Engineer: A tryptophan sits on a strand at the site we are considering on the target, the bacterial regulator of nucleoside diphosphate kinase.

The target sequence: MYASTVKKLHDLSAIHLGEGDLERLREVVDRHAAGRDAAAAAQLEAELDRAVILPAGALPRDLVAMGSRVVFEDETGKRRDVQLVYPWEADPPRGRISVLAPVGAALLGLSVGQSIDWPLPGGRNAALTIVAVAQDGGSNDMNPLAD

The starting minibinder, 65 residues long: SREAMRRRRRDAEELYRAMKEAGIEEDAIRWILLAYFDDGRVLYKFKRYKREGRLDEFLRETALR

Structure prediction before any mutation:
């Protein structure tokens, strides 16, 4: 999976994370260290090891974080509205994308206006640009107490 | 790993071709590849649903709503 790796290597900047997200993401890494998602988990672990940890409420509003609703646009102008979630919350038909899925890993830590290159079959690439981010503005199915 | 990435890429290519041949719309194909990229289980699921005449069900379970 080159899209998320290429994005992180080109940027070289540490991603910013909330403290609670760091703890839960390390649990994700531990649970998926073996098996089909091991490579994704290892890449996520490298990101976490160098992440800048911010207090709750200190994350920039245009930054993609866990739980963010993200609108991104591809090279044809097609926009898609998704939510970045933990693996057990994934529901791609409803736009809930796991942080361990390739597109999810690529979205974590991007800001509005940033783009990634996404490989397509046949040697083609799609450019995915972040158009909008909302931090927890659209409650998800996994909120405790369904608030 | 390079071997795992080659396998993932090969499965994604096969899935793309099979969905195109089945007449699935390009936007749906692109979403499915984005969301399930190189997951061989989705390729197997597609083949099973196609064989059973249930491609509309496959799309409801995988394409963006």
């Amino acid at each position: 999976m080159y899209a998320s790796t290429v994005k992180k290597l080109h940027d070289l900047s540490a991603i910013h994370l909330g403290e609670g997200d760091l703890e839960r993401l390390r649990e994700v890494v531990d649970r998926h260290a073996a098996g089909r998602d091991a490579a994704a988990a290892a890449q996520l672990e490298a990101e976490l090891d160098r992440a800048v940890i911010l207090p709750a409420g200190a994350l920039p509003r245009d930054l993609v974080a866990m739980g963010s609703r993200v609108v991104f646009e591809d090279e044809t102008g097609k926009r898609r509205d998704v939510q970045l979630v933990y693996p057990w919350e994934a529901d791609p038909p409803r736009g809930r994308i796991s942080v361990l899925a390739p597109v999810g890993a690529a979205l974590l830590g991007l800001s509005v206006g940033q783009s990634i290159d996404w490989p397509l079959p046949g040697g083609r690439n799609a450019a995915l640009t972040i158009v909008a981010v909302a931090q927890d503005g659209g409650s998800n199915d996994m909120n405790p107490l369904a608030d | 790993s390079r071997e795992a990435m080659r396998r993932r890429r090969r499965d994604a290519e096969e899935l793309y071709r099979a969905m195109k041949e089945a007449g699935i719309e390009e936007d749906a194909i692109r979403w499915i590849l984005l969301a399930y990229f190189d997951d061989g289980r989705v390729l197997y699921k597609f083949k099973r649903y196609k064989r059973e005449g249930r491609l509309d069900e496959f799309l409801r379970e995988t394409a963006l709503r």

Analyst: Every structure and binding outcome here is a computational prediction, not a measurement. Each step edits the working design, the best binder so far, and is compared with it.

Engineer: Can you tell me whether E13→H, in helix 1, improves or worsens binding?

Analyst: It worsens predicted binding sharply. E13 rests against target P121 and hydrogen-bonds to the backbone of G122. With histidine, no reliable pose emerges, so its contacts are unknown.

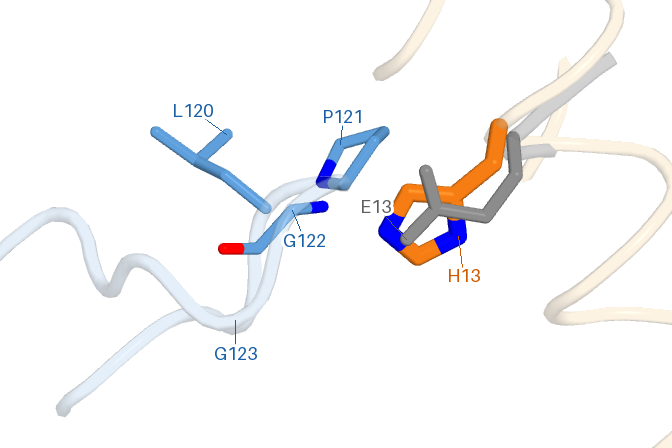
E13→H overlaid on the earlier pose, with the old side chain gray, the new one orange, and target residues including P121 and G122 blue. Here and below, any dashes link polar atoms that lie close in one sampled model; the description keeps to bonds found in a majority of the models.

Engineer: Is the L64→K variant a weaker or stronger partner?

Analyst: Much weaker, as modelled. In the binder's tail, L64 lies against target R80, and the lysine variant cannot be placed confidently. A positive charge beside that arginine may be unwelcome.

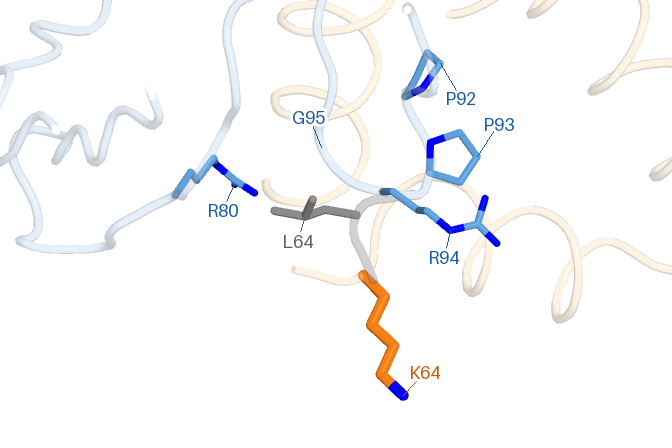
L64→K near target R80, P93 and R94.

Engineer: In what direction, if any, would E61→L + R65→M move binding?

Analyst: Downward, by prediction. Position 61, in helix 4, grazes target P93 either way. M65 keeps the packing and backbone hydrogen bond with P93 and removes a like charge near target R94. Binder L34 loses its packing against target V103, but neither edit clearly explains the decline.

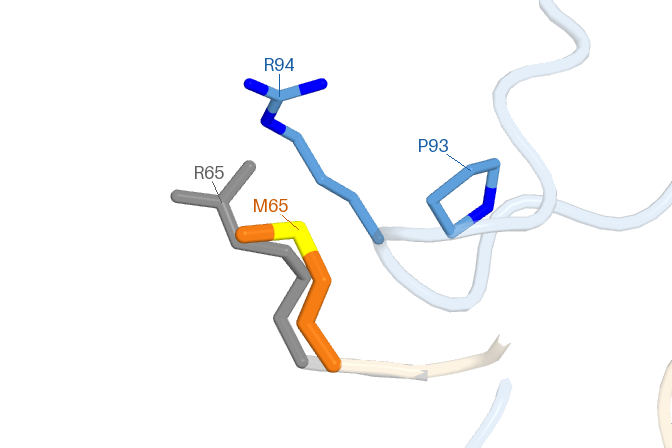
R65→M beside target P93 and R94.

Engineer: Does W31→F + F37→P improve or worsen binding?

Analyst: It improves predicted binding, and both edits enter the working design. In helix 2, F31 keeps target P92 and I97 but gives up R80, V82 and G95. In the following loop, proline trades packing against target P102 and P119 for glancing contacts. Binder Y16, D27 and R30 gain contacts while E13 loses its hydrogen bond. Smaller side chains may let the binder settle differently, though neither edit can be credited alone.

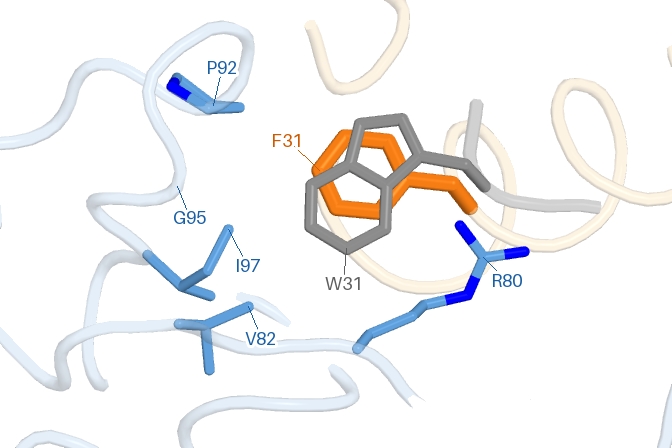
W31→F among target R80, P92 and I97.

Engineer: Does R30→Y + F31→I make a weaker or stronger partner?

Analyst: Far weaker in the prediction, with no dependable pose. R30 forms salt bridges with target D74 and E75, which tyrosine cannot replace, and isoleucine removes the ring lying against target P92 and I97. Either loss could matter.

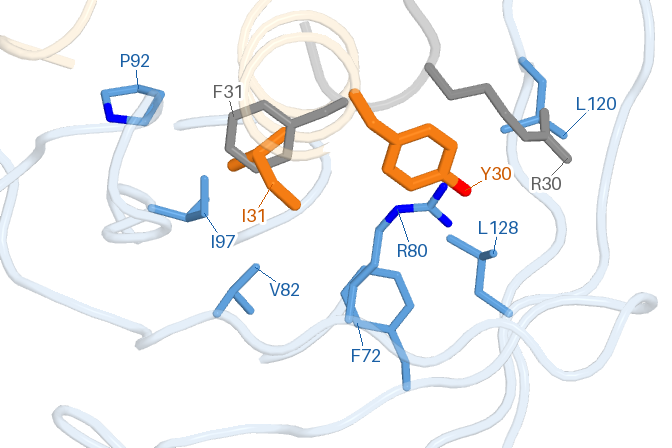
R30→Y + F31→I near target P92, I97 and L120.

Engineer: Which way, if any, would L34→W + A35→K move binding?

Analyst: Steeply downward, as computed, leaving the pose uncertain. L34 nestles against target V103 and W118, the tryptophan you mention, while A35 brushes nonpolar neighbors. Added bulk or charge probably fits poorly there.

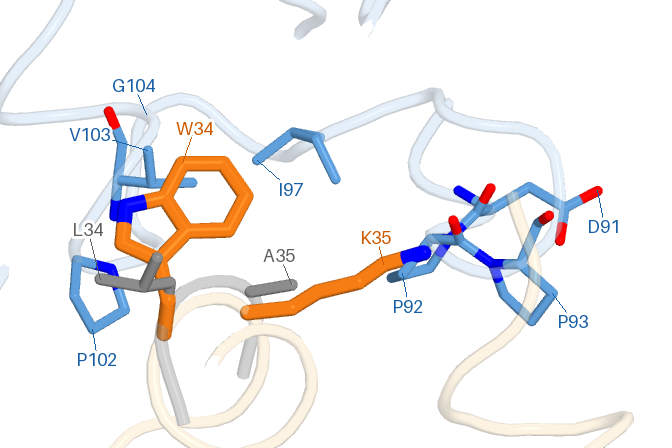
L34→W + A35→K overlaid on the earlier pose, near target I97, P102 and V103.

Engineer: Does D27→E + A35→G improve or worsen binding?

Analyst: It greatly worsens expected binding, and no trustworthy pose results. D27 makes a salt bridge with target K78 and a backbone hydrogen bond to R80. Glutamate's extra length might upset that geometry, or glycine might loosen helix 2.

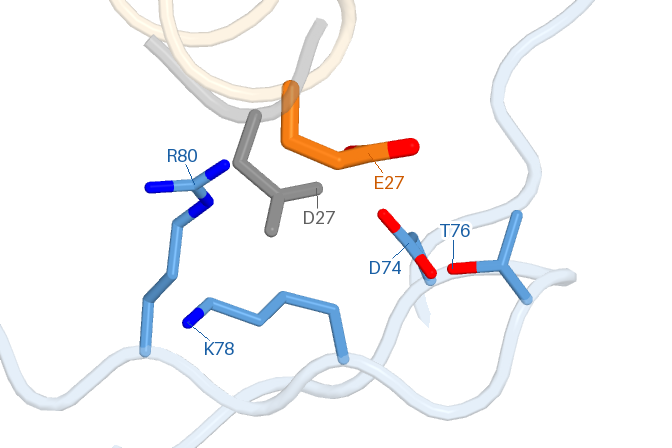
D27→E overlaid on the earlier pose, beside target K78 and R80.

Engineer: Is the Y36→F + L64→R variant weaker or stronger?

Analyst: Apparently neither in the prediction, so the working design stands. Both rings at 36 lean on target P92. R64 exchanges packing against target R80 for G95 and hydrogen-bonds to the backbones of target D81 and P93. Charge alone therefore seems insufficient to explain the earlier lysine result.

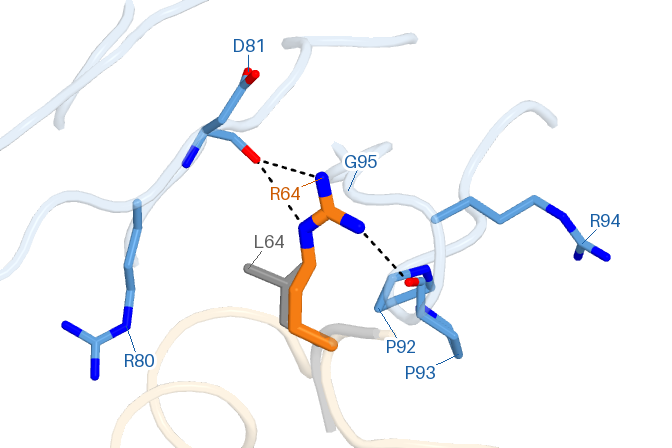
L64→R near target R80, D81, P93 and G95.

Engineer: In what direction would F31→Y move binding?

Analyst: Predicted binding stays put, and F31 remains. Tyrosine preserves the packing with target P92 and I97 and adds a hydrogen bond to the P92 backbone, without evident benefit. The ring seems to be what counts.

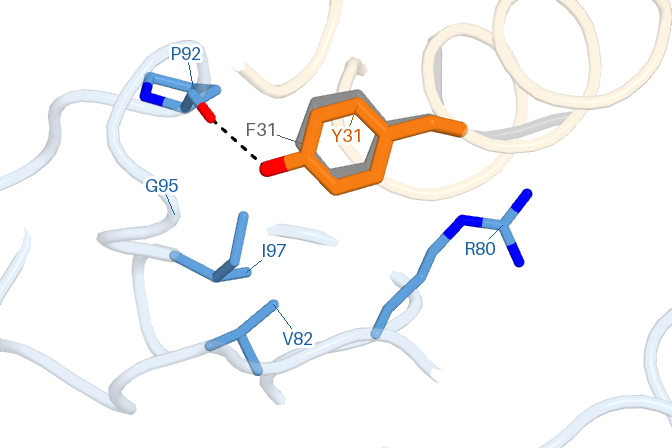
F31→Y beside target P92 and I97.

Engineer: Can you tell me whether R9→H + L34→R improves or worsens binding?

Analyst: It worsens modelled binding severely, with no credible placement. Beforehand, R9 touches target Y2, and L34 meets V103 and W118. Pushing a charge into that nonpolar patch is a plausible cause, although the edits are not separated.

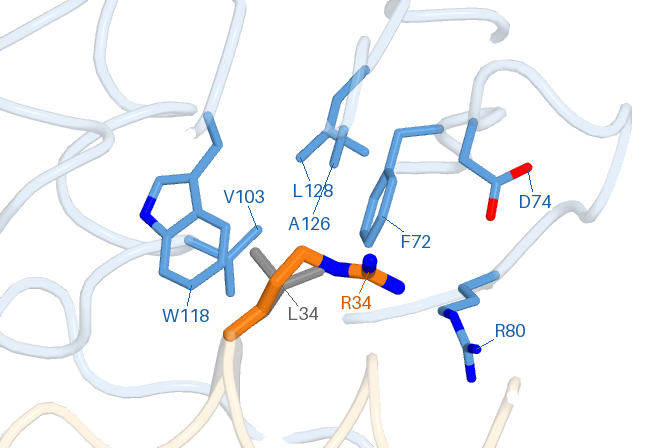
L34→R overlaid on the earlier pose, near target F72, V103 and W118.

Engineer: Is the R9→Y variant a weaker or stronger partner?

Analyst: Stronger, by prediction, and it becomes the working design. Arginine lies against target Y2, whereas tyrosine only skims M1 and Y2. Binder Y16 loses a hydrogen bond, but P37 now settles onto target D37, L100 and A101, so the benefit may be indirect.

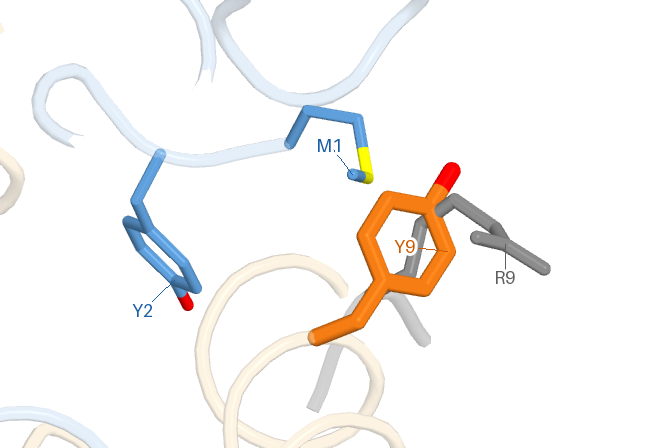
R9→Y beside target M1 and Y2.

Engineer: Where would R8→Y + R41→K move binding?

Analyst: Downward, as computed. Position 8 shifts from target Y2 to M1, while 41, in helix 3, grazes target R36 either way. Binder D38 loses its salt bridge with R36, which may contribute.

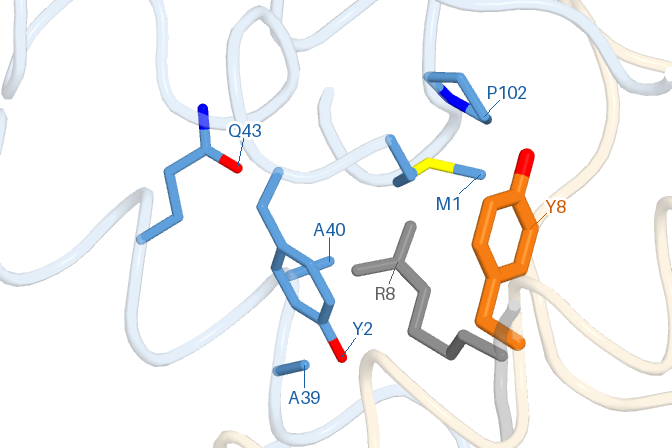
R8→Y near target M1 and Y2.

Engineer: Does F31→R + D38→T improve or worsen binding?

Analyst: It worsens predicted binding greatly. R31 abandons target P92 and I97 and sits against the like-charged R80. Threonine at 38 loses the salt bridge and packing with target R36. Both changes look unfavorable.

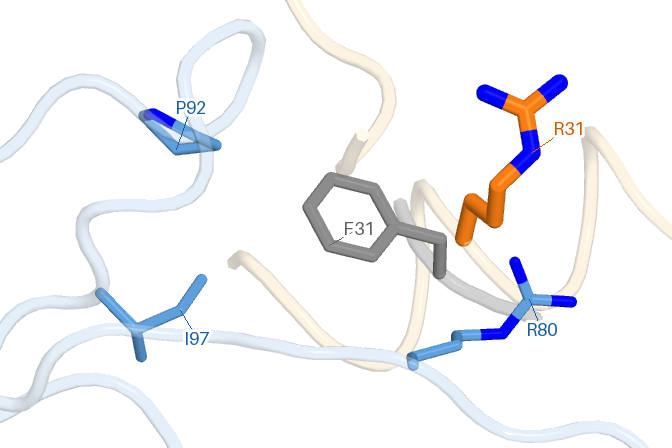
F31→R among target R80, P92 and I97.

Engineer: Is the P37→K + G40→Q variant weaker or stronger?

Analyst: Weaker, as modelled. Lysine gains a salt bridge with target D37 but loses A101, and position 40 still only brushes target R36. The new charge pair apparently cannot offset the other changes.

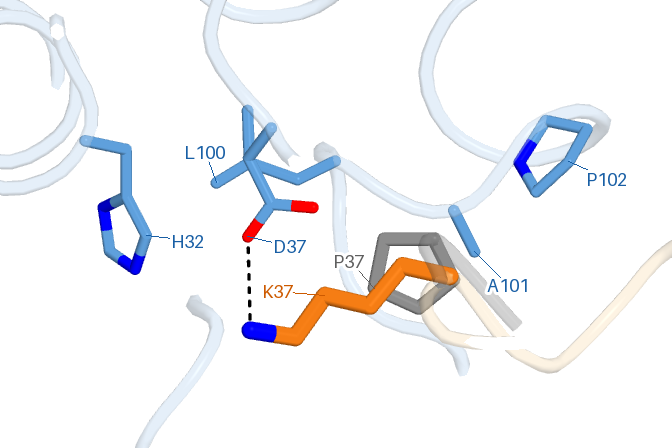
P37→K near target D37, L100 and A101.

Engineer: In what direction would Y9→I + A35→F move binding?

Analyst: Far downward, by prediction. I9 just grazes target M1. F35 gains packing against target F72, I97 and V103, yet binder P37 loses its hold on D37, L100 and A101. The bulky ring may prop that loop away.

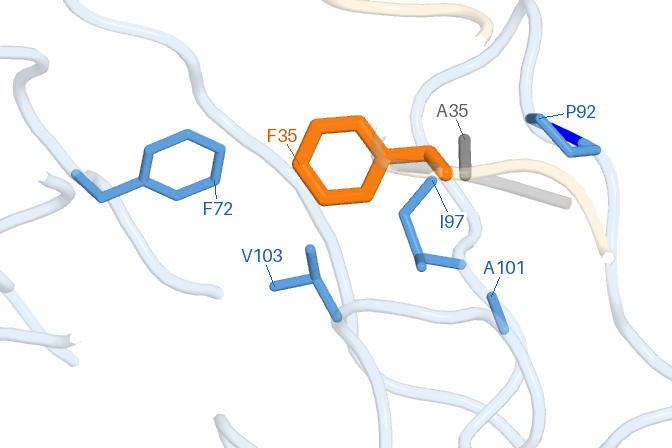
A35→F among target F72, I97 and V103.

Engineer: Does R8→Q improve or worsen binding?

Analyst: Neither; the prediction looks neutral, and R8 stays. Both side chains rest on target Y2, suggesting that the charge is dispensable.

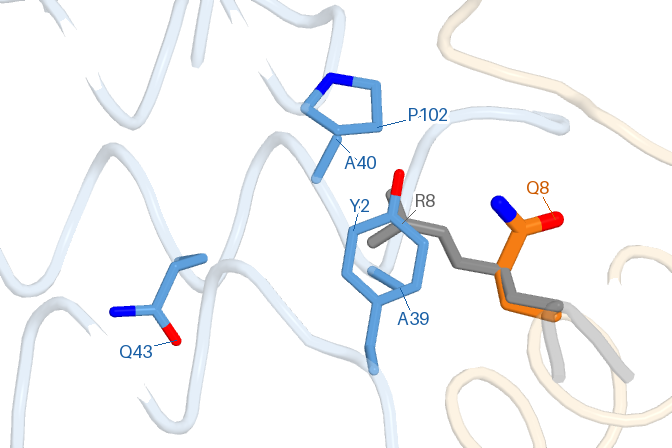
R8→Q near target Y2, A39 and Q43.

Engineer: Is the Y44→E variant a weaker or stronger partner?

Analyst: Weaker, as computed. Y44, in helix 3, has no consistent target contact, and glutamate scarcely reaches target R36. Binder P37 loses packing with target D37 and L100, perhaps through a shift within the binder.

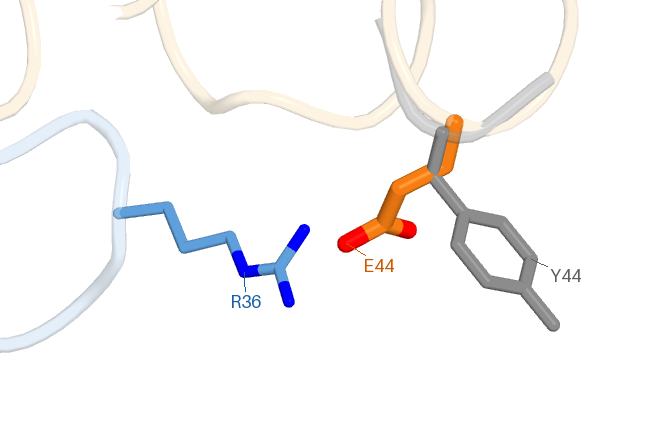
Y44→E near target R36.

Engineer: Which way, if any, would D39→P move binding?

Analyst: Upward, by prediction, so the edit is kept. Neither residue touches the target consistently, so contacts do not explain it. Proline might steady the start of helix 3.

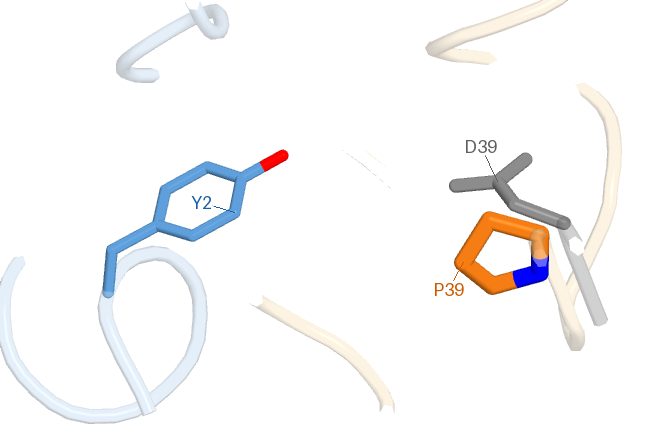
D39→P shown with target Y2.

Engineer: Which design comes out best overall?

Analyst: The one carrying R9→Y + W31→F + F37→P + D39→P. It is predicted to bind far better than the start, with a confidently modelled interface.

Its sequence: SREAMRRRYRDAEELYRAMKEAGIEEDAIRFILLAYPDPGRVLYKFKRYKREGRLDEFLRETALR

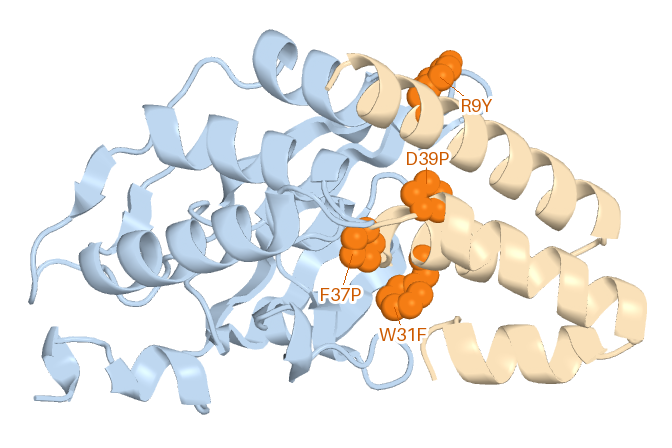
The final complex, with the target pale blue, the binder pale orange, and side chains that differ from the start as orange spheres.

Engineer: What does this target want from a binder?

Analyst: The predictions favor an interface centered on helix 2. That means phenylalanine or tyrosine at 31 against target P92 and I97, leucine at 34 against target V103, W118 and L120, and a small alanine at 35. Alongside them, binder R30 pairs with target D74 and E75, and D27 makes a backbone hydrogen bond to target R80.

Around that core, they favor binder E13 against target P121, Y9 by target M1 and Y2, P37 on target L100 and A101, L64 on target R80, and proline at 39. Glutamine at 8 is tolerated, as is phenylalanine at 36 together with arginine at 64.

They disfavor histidine at 13, glutamate at 44 and lysine at 64. Charge at 31, 34 or 35 and extra bulk at 34 or 35 also look risky, though that evidence comes from paired edits.